Mutations in a nanobody designed against yeast RAM2

The starting design is a 123-residue nanobody (VHH) for which the model finds no reliable way of sitting on its target. That target is the protein farnesyltransferase/geranylgeranyltransferase type-1 subunit alpha (RAM2) of Saccharomyces cerevisiae. All structures and binding changes here come from a prediction model, not from lab measurements.

Target sequence: MEEYDYSDVKPLPIETDLQDELCRIMYTEDYKRLMGLARALISLNELSPRALQLTAEIIDVAPAFYTIWNYRFNIVRHMMSESEDTVLYLNKELDWLDEVTLNNPKNYQIWSYRQSLLKLHPSPSFKRELPILKLMIDDDSKNYHVWSYRKWCCLFFSDFQHELAYASDLIETDIYNNSAWTHRMFYWVNAKDVISKVELADELQFIMDKIQLVPQNISPWTYLRGFQELFHDRLQWDSKVVDFATTFIGDVLSLPIGSPEDLPEIESSYALEFLAYHWGADPCTRDNAVKAYSLLAIKYDPIRKNLWHHKINNLN

Starting nanobody: EVQLVESGGGLVQAGGSLRLFCAASGRIFSIYAMAWLRQAPGKRREWVALITSGGSTDYADSVKDRFTISRDNAKNTVSLQMNSLKPEDTAIYFCARDLTYYYDSSGYEFDYWGQGTQVTVSS

Structure prediction before any mutation:
């Protein structure tokens, strides 16, 4: 367990009033010893193998303690500068960090520390990051910090070659996975300087196919709206998209606005919202937008009726 | 800190079988793909078999249908069952940790290697 001798180190006691830590009534003697040693070594600015081991022991019991992560980084930076093989040293640190990640899957400070290690690394590899990233997303497909780290890696390595296929696979597994849809948008925004007409047509078909499978899924409708907003100068699909979206609302726009009981069911309230947004952008179609928002307020999304009334007021 | 130790090599007659084992140290074994490679006398090191963390496998054409790779994540071991052995299979066999995310034969990256175990197939 203990590889190092600390007998020359005088532990510094806890200075914090126990009232300031109401959710922690008692500390174990082992915890008090570890923290006392850490405070002493930090005050001495000792950047040594025993200090490195001490930070690992503290992270094992208190992984959210930012000061220890920062101290460990300072030790690693110092010791790597003295190493004959910097690449091997940092790869061993990344291996250690993988073990910490497996034991602490919800700890977000791991990913910030990992970024710092990659920035320090003389020969970092995106391929090395992929196994731990896959495992963590498979465990929790909504882990914002892991997704943020993957996006950071794509930008840091300037490497997007697998990201569209990865997002596609996750959407095939769970079409409701909004993190996968968001990552697909991240790809189109960042991976290419020029997007071909064929690629845009294929992407529209992908979006329409996924909407057709589950028309009442908000993720692909939000994605479609965002895709049009970002690429509108390069898109020639306005009539195709309007025609497609209309198939999910039947003929409800040709009916008089009456009581909710007189209106038919529709396949997607998100289609109606999409159309209202689209028509609201053009004065020539503003009356259609007002009617669509009115129908949302009356029947198809009355929980958000104040939002729809606000949208109508802003059109006028 | 990561160590890979191969065992199970030896002398066998053509048509026989051997099972190789690779013991890995460290708690992160289960998240990495693992591979077997071999180097015959006077030849370059060549890839033989790969198993992903999820258990998917791939094989070189020269050993397909004769060799089977498997892993036991609880014991941190990878094994290679070698059947219908030929003199051409004579080589030092190495276990390696594979960084390849996709089974891309042009992009093999291995960051830790074992010392190897000798397999000799007599005719």
């Amino acid at each position: 367990m203990e590889e190092y001798d600390y007998s020359d180190v005088k532990p510094l006691p806890i200075e914090t009033d126990l009232q300031d830590e109401l959710c922690r009534i008692m500390y174990t003697e082992d915890y008090k010893r570890l923290m006392g040693l850490a405070r002493a070594l930090i005050s001495l600015n000792e950047l040594s193998p025993r200090a490195l081991q001490l930070t690992a022991e503290i992270i094992d019991v208190a992984p959210a303690f930012y000061t220890i992560w920062n101290y460990r980084f300072n030790i690693v930076r110092h010791m790597m500068s003295e190493s004959e093989d910097t690449v091997l040293y940092l790869n061993k640190e990344l291996d250690w960090l993988d073990e910490v990640t497996l034991n602490n899957p919800k700890n977000y400070q791991i990913w910030s520390y990992r970024q710092s290690l990659l920035k320090l690394h003389p020969s970092p590899s995106f391929k090395r990051e992929l196994p731990i990233l896959k495992l963590m997303i498979d465990d929790d497909s909504k882990n914002y910090h892991v997704w943020s780290y993957r996006k950071w890696c794509c930008l840091f390595f300037s490497d997007f070659q697998h990201e569209l296929a990865y997002a596609s696979d996750l959407i095939e597994t769970d079409i409701y996975n909004n993190s996968a849809w968001t990552h697909r948008m991240f790809y189109w925004v960042n991976a290419k300087d020029v997007i071909s007409k064929v690629e845009l047509a294929d992407e529209l078909q992908f979006i329409m196919d996924k909407i057709q499978l589950v028309p009442q899924n908000i993720s692909p409708w939000t994605y479609l709206r965002g895709f049009q907003e970002l690429f509108h100068d390069r898109l020639q699909w306005d009539s195709k998209v309007v025609d497609f979206a209309t198939t999910f609302i039947g003929d409800v726009l040709s009916l008089p606005i009456g009581s909710p009981e007189d209106l038919p069911e529709i396949e997607s309230s998100y289609a109606l919202e999409f159309l209202a947004y689209h028509w609201g952008a053009d004065p020539c179609t503003r009356d259609n937008a007002v009617k669509a928002y009115s129908l949302l307020a009356i029947k198809y999304d009355p929980i958000r009726k104040n939002l729809w009334h606000h949208k109508i007021n802003n059109l006028n | 800190e990561v160590q890979l130790v191969e065992s199970g090599g030896g002398l066998v007659q053509a048509g026989g079988s051997l099972r190789l084992f690779c013991a890995a140290s460290g708690r992160i074994f289960s998240i990495y793909a693992m591979a077997w490679l071999r180097q015959a006398p006077g030849k370059r090191r060549e890839w033989v078999a790969l198993i992903t963390s999820g258990g998917s496998t791939d094989y070189a054409d020269s050993v397909k249908d004769r060799f089977t790779i498997s892993r036991d994540n609880a014991k941190n071991t990878v094994s290679l069952q070698m059947n219908s052995l030929k003199p051409e299979d004579t080589a030092i066999y190495f276990c390696a940790r594979d960084l390849t995310y996709y089974y891309d034969s042009s992009g093999y990256e291995f960051d830790y290697w074992g010392q190897g175990t000798q397999v000799t197939v007599s005719s």

Numbering runs sequentially along each chain and follows no antibody scheme. Each candidate is made by mutating the incumbent, the best nanobody so far.

1. The mutations are Y to E at position 32 in CDR1, and Y to I at 101 and Y to S at 102 in CDR3. Without a reliable pose, the old tyrosines have no assignable contacts. By the model, the candidate is just as unlikely to bind as the start, which remains the incumbent. It too lacks a settled position, so there are no contacts to interpret.

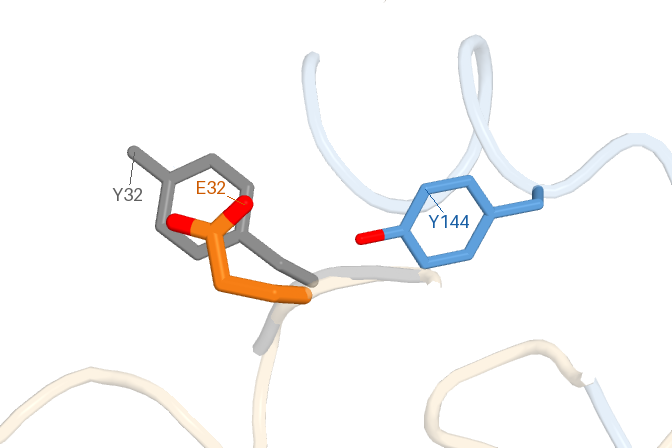
Y to E at position 32 near target Y144, with the old binder laid onto the new pose, the old side chain gray, the new one orange and the target residue blue. Here and below, any dashes link polar atoms that lie close in one sampled model; the description keeps to bonds found in a majority of the models.

2. This candidate has R to F at position 27 in CDR1, with Y to T at 101 and Y to S at 108 in CDR3, again with no old contacts to assign. The model rates it far more likely to bind, and it becomes the incumbent. A defined pose appears, in which F27 grazes target E99 while T101 and S108 have no stable partner. Removing a charge and two bulky rings may let the loops settle, but no single mutation can be credited.

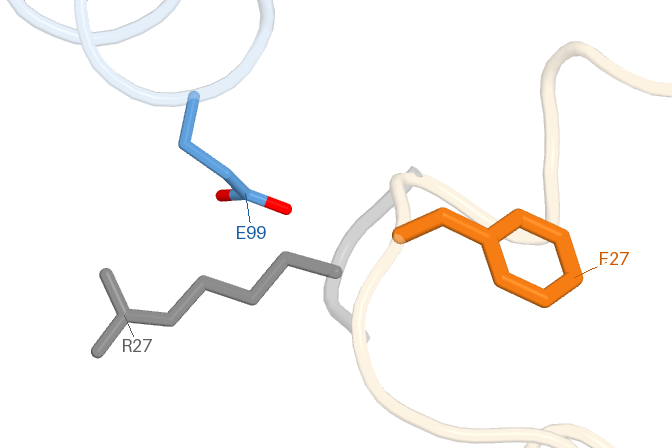
R to F at position 27 beside target E99, with the old binder laid onto the new pose.

3. T to N at position 101 replaces a CDR3 residue with no lasting target contact. The modelled chance of binding hardly moves, and the incumbent stays. N101 rests against target L130. Binder Y103 gains a hydrogen bond to target D169 but leaves target H162, and binder E1 loses its salt bridge to target K92. The gains and losses may cancel.

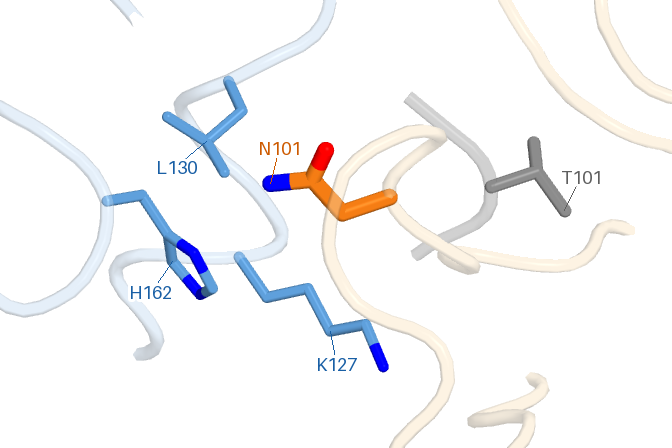
T to N at position 101, with target K127, L130 and H162.

4. Y to W at position 32 comes with Y to P at 102. The old Y32 hydrogen-bonds to target D98 and lies against target P131, while Y102 leans on target K134. Binding becomes far more likely, by the model, and both mutations are carried forward. W32 gives up the hydrogen bond and covers target R128 and P131, and P102 has no stable contact. Binder F27 now meets target D95, and Y103 gains packing against target A165 and a hydrogen bond to target D169. The larger indole may suit the proline ring and arginine stem, and P102 may stiffen CDR3, but their shares cannot be separated.

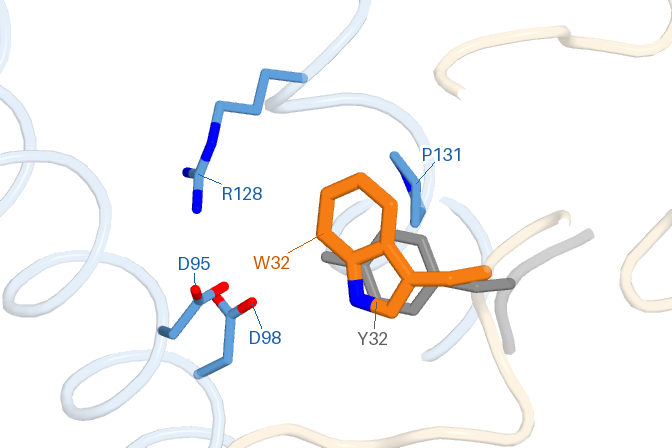
Y to W at position 32, with target D95, D98, R128 and P131.

5. S to K at position 30 lengthens a CDR1 side chain that has no regular partner. The model finds the candidate about as likely to bind as the incumbent, so it is not kept. K30 only brushes target L135, which offers its charge nothing. Binder E109 loses its salt bridge to target K127, apparently at little cost.

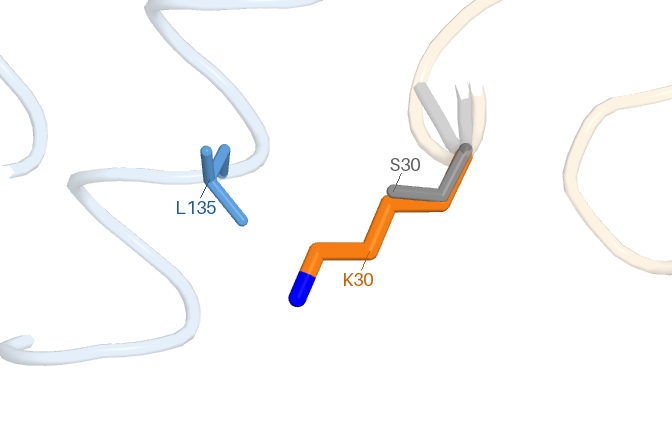
S to K at position 30, with target L135.

6. I to L at position 28 is paired with S to K at 30. In CDR1, I28 sits against target D98, E99 and L102, while S30 is unengaged. Binding is about equally likely in the model, and the incumbent holds. L28 meets the same three residues, suggesting that either isomer fits, and K30 skims target L102. Binder V2, Y103 and Y112 each lose a contact without an evident penalty.

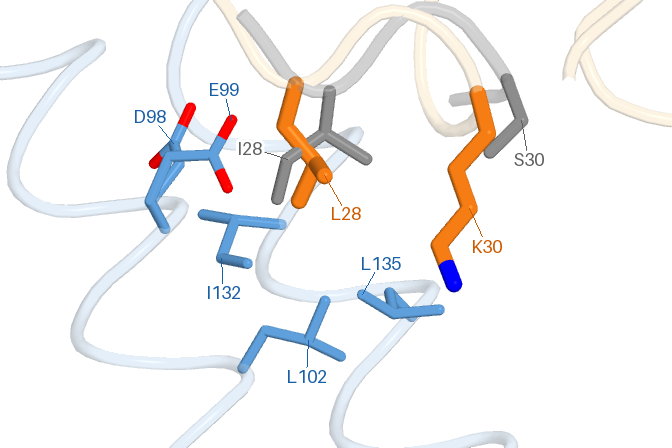
I to L at position 28 and S to K at 30, with target D98, E99, L102, I132 and L135.

7. CDR3 receives R to K at position 97 and D to L at 111. R97 forms a salt bridge with target D95 and lies near the like-charged target R128, which pairs with binder D111. By the model, this candidate is far less likely to bind, and it is dropped. K97 keeps the bridge, but L111 only grazes target L88, N91 and R128, and binder T101 and Y103 lose packing. Removing the acid plausibly leaves two neighboring positive charges uncompensated, although the lysine may also contribute.

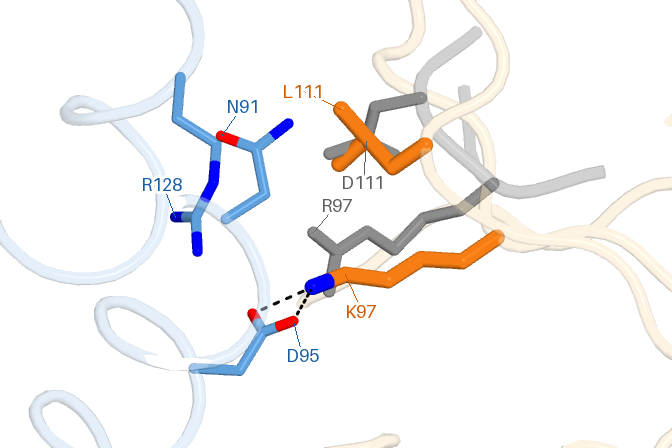
R to K at position 97 and D to L at 111, with target N91, D95 and R128.

8. S to K at position 30 is combined with S to T at 108. Neither serine holds on to the target. The predicted likelihood of binding is essentially unchanged, and the incumbent remains. Neither replacement engages the target, which probably explains the lack of effect.

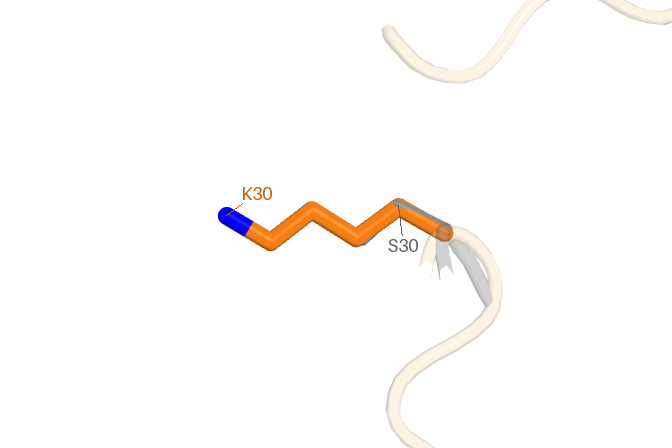
S to K at position 30, with no target residue close enough to draw.

9. The mutations are I to L at position 28, T to R at 52 in CDR2, and S to A at 105 in CDR3. Of the old residues, only I28 has steady contacts, with target D98, E99 and L102. The candidate is more likely to bind, by the model, and takes over as incumbent. L28 keeps those contacts, while R52 and A105 make no lasting ones. Binder D104 gains a hydrogen bond to target H162, and binder V2, T101 and Y112 lose some packing. The contacts do not clearly explain the gain. Since L28 brings no benefit in candidate 6, an indirect effect of R52 or A105 is possible.

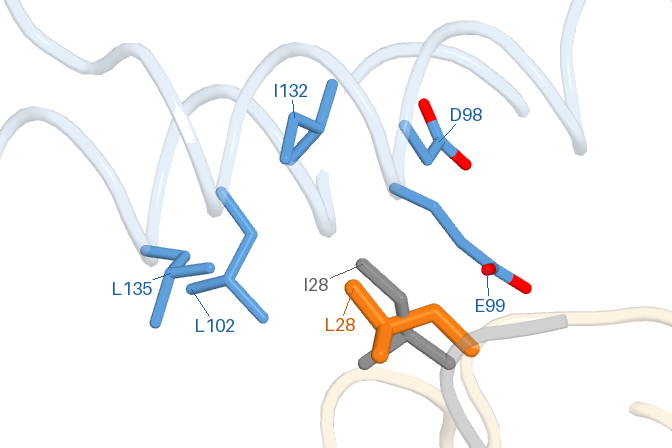
I to L at position 28, with target D98, E99, L102, I132 and L135.

10. S to T at position 108 is tried alone, at a serine that now lightly touches target K127. The model sees binding as about equally likely, so the serine stays. T108 makes the same glancing contact. Binder E1, T101 and Y112 regain contacts with target K92, L130 and L88 respectively, which suggests that these count for little.

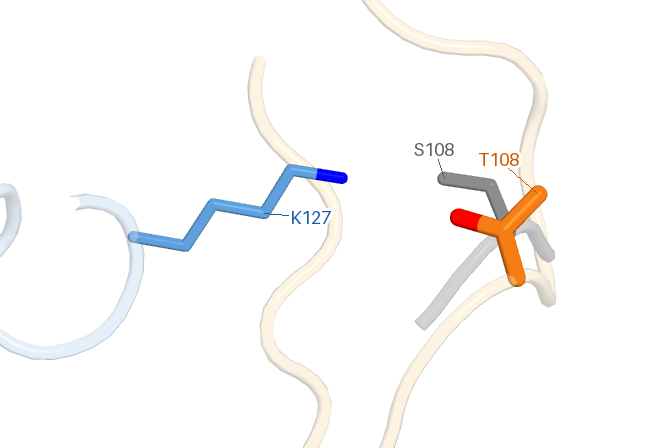
S to T at position 108, with target K127.

11. S to K at position 30 and S to T at 108 return together, now where S30 is free and S108 skims target K127. The modelled odds of binding stay level, and neither mutation is kept. K30 brushes target L102, and T108 has no steady partner. Binder Y112 gains target L88 while Y103 loses target Y166. Both mutated positions appear to be peripheral.

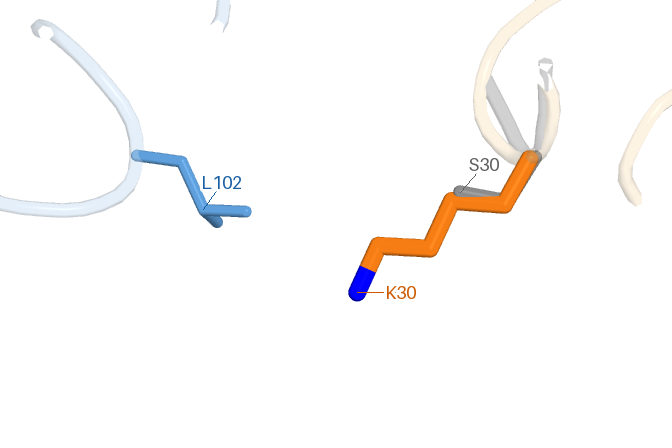
S to K at position 30, with target L102.

12. R to N at position 97 replaces the arginine that pairs with target D95 and sits close to target R128. The model makes this candidate far less likely to bind, and the incumbent stands. No reliable pose remains. A short, neutral asparagine cannot form the salt bridge, and that loss probably outweighs any relief of repulsion from target R128. A change in CDR3 shape could also play a part.

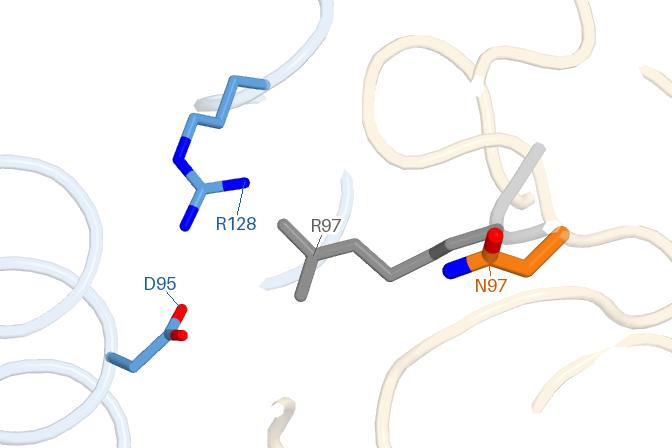
R to N at position 97, with target D95 and R128.

13. G to E at position 54 puts an acid at a CDR2 site with no stable target contact. Binding is about as likely as before, by the model, and the glycine stays. E54 finds no partner either, consistent with a site outside the interface. Binder T101 picks up target L130, while L28 slips off target D98.

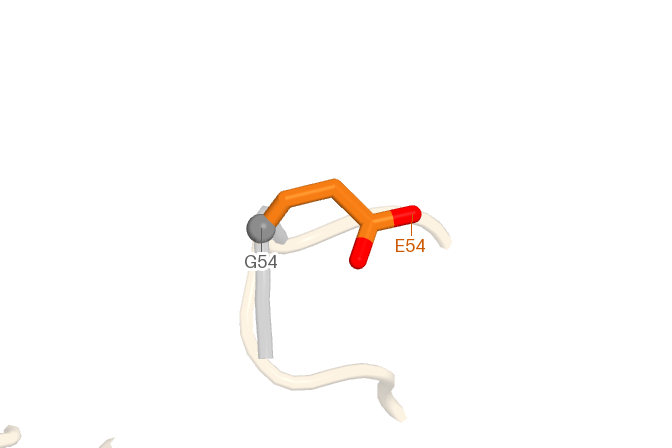
G to E at position 54, with no target residue close enough to draw.

14. A to S at position 35 in CDR1 joins G to E at 54 and D to Y at 58 in CDR2. None of the old residues consistently meets the target. The model judges the candidate about as likely to bind as the incumbent, which is retained. The new residues also stay unengaged, probably the reason so little changes. Binder E1 gains a salt bridge to target K92, Y112 settles against target D95, and L28 loses target D98.

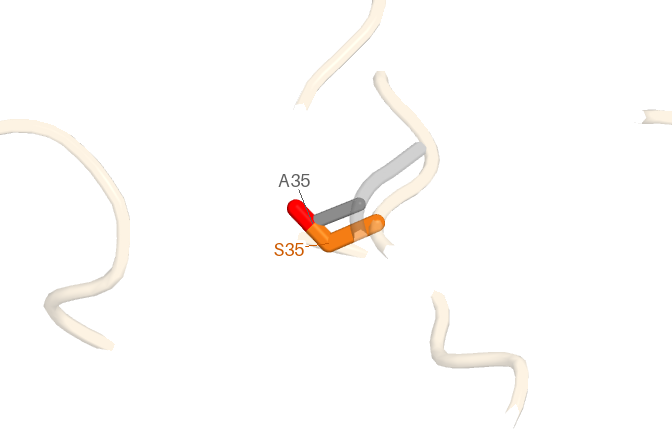
A to S at position 35, with no target residue close enough to draw.

The best design overall is candidate 9, which has a confidently predicted interface and is far more likely to bind than the start, by the model. It carries F27, T101 and S108 from candidate 2, W32 and P102 from candidate 4, and its own L28, R52 and A105.

Final nanobody: EVQLVESGGGLVQAGGSLRLFCAASGFLFSIWAMAWLRQAPGKRREWVALIRSGGSTDYADSVKDRFTISRDNAKNTVSLQMNSLKPEDTAIYFCARDLTTPYDASGSEFDYWGQGTQVTVSS

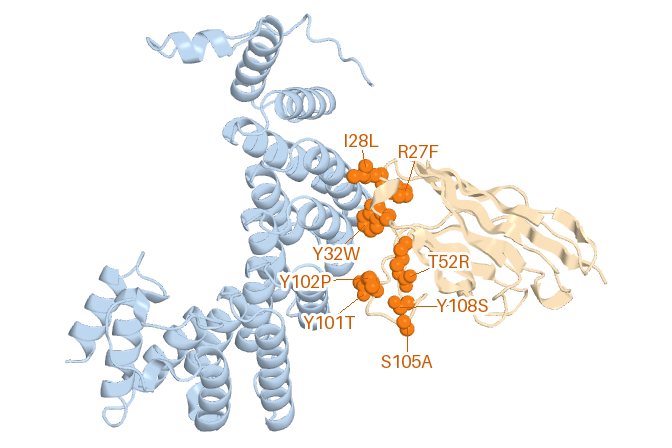
The whole final complex, with the target pale blue, the binder pale orange and the side chains that differ from the start as orange spheres.

On this helical face of RAM2, the predictions favor a hydrophobic CDR1. Aromatic F27 lies against target D95, and W32 against target R128 and P131, although neither is tested alone. Leucine or isoleucine at 28 fits against target D98, E99 and L102, and aliphatic I31 covers target D98, P131, I132 and L135.

In CDR3, the predictions favor complementary charges: R97 opposite target D95, D111 opposite target R128, and D104 and E109 opposite target K127. Binder Y103 spans target H162, A165, Y166 and D169, hydrogen-bonding to the last, and Y112 hydrogen-bonds to target D95. Of these binder positions, only 97 and 111 are probed by mutation. The changes to avoid are removing the positive charge at 97 and making 111 hydrophobic, the latter seen only alongside lysine at 97. The substitutions tried at binder positions 30, 35, 54 and 58, and threonine for serine at 108, offer no predicted gain.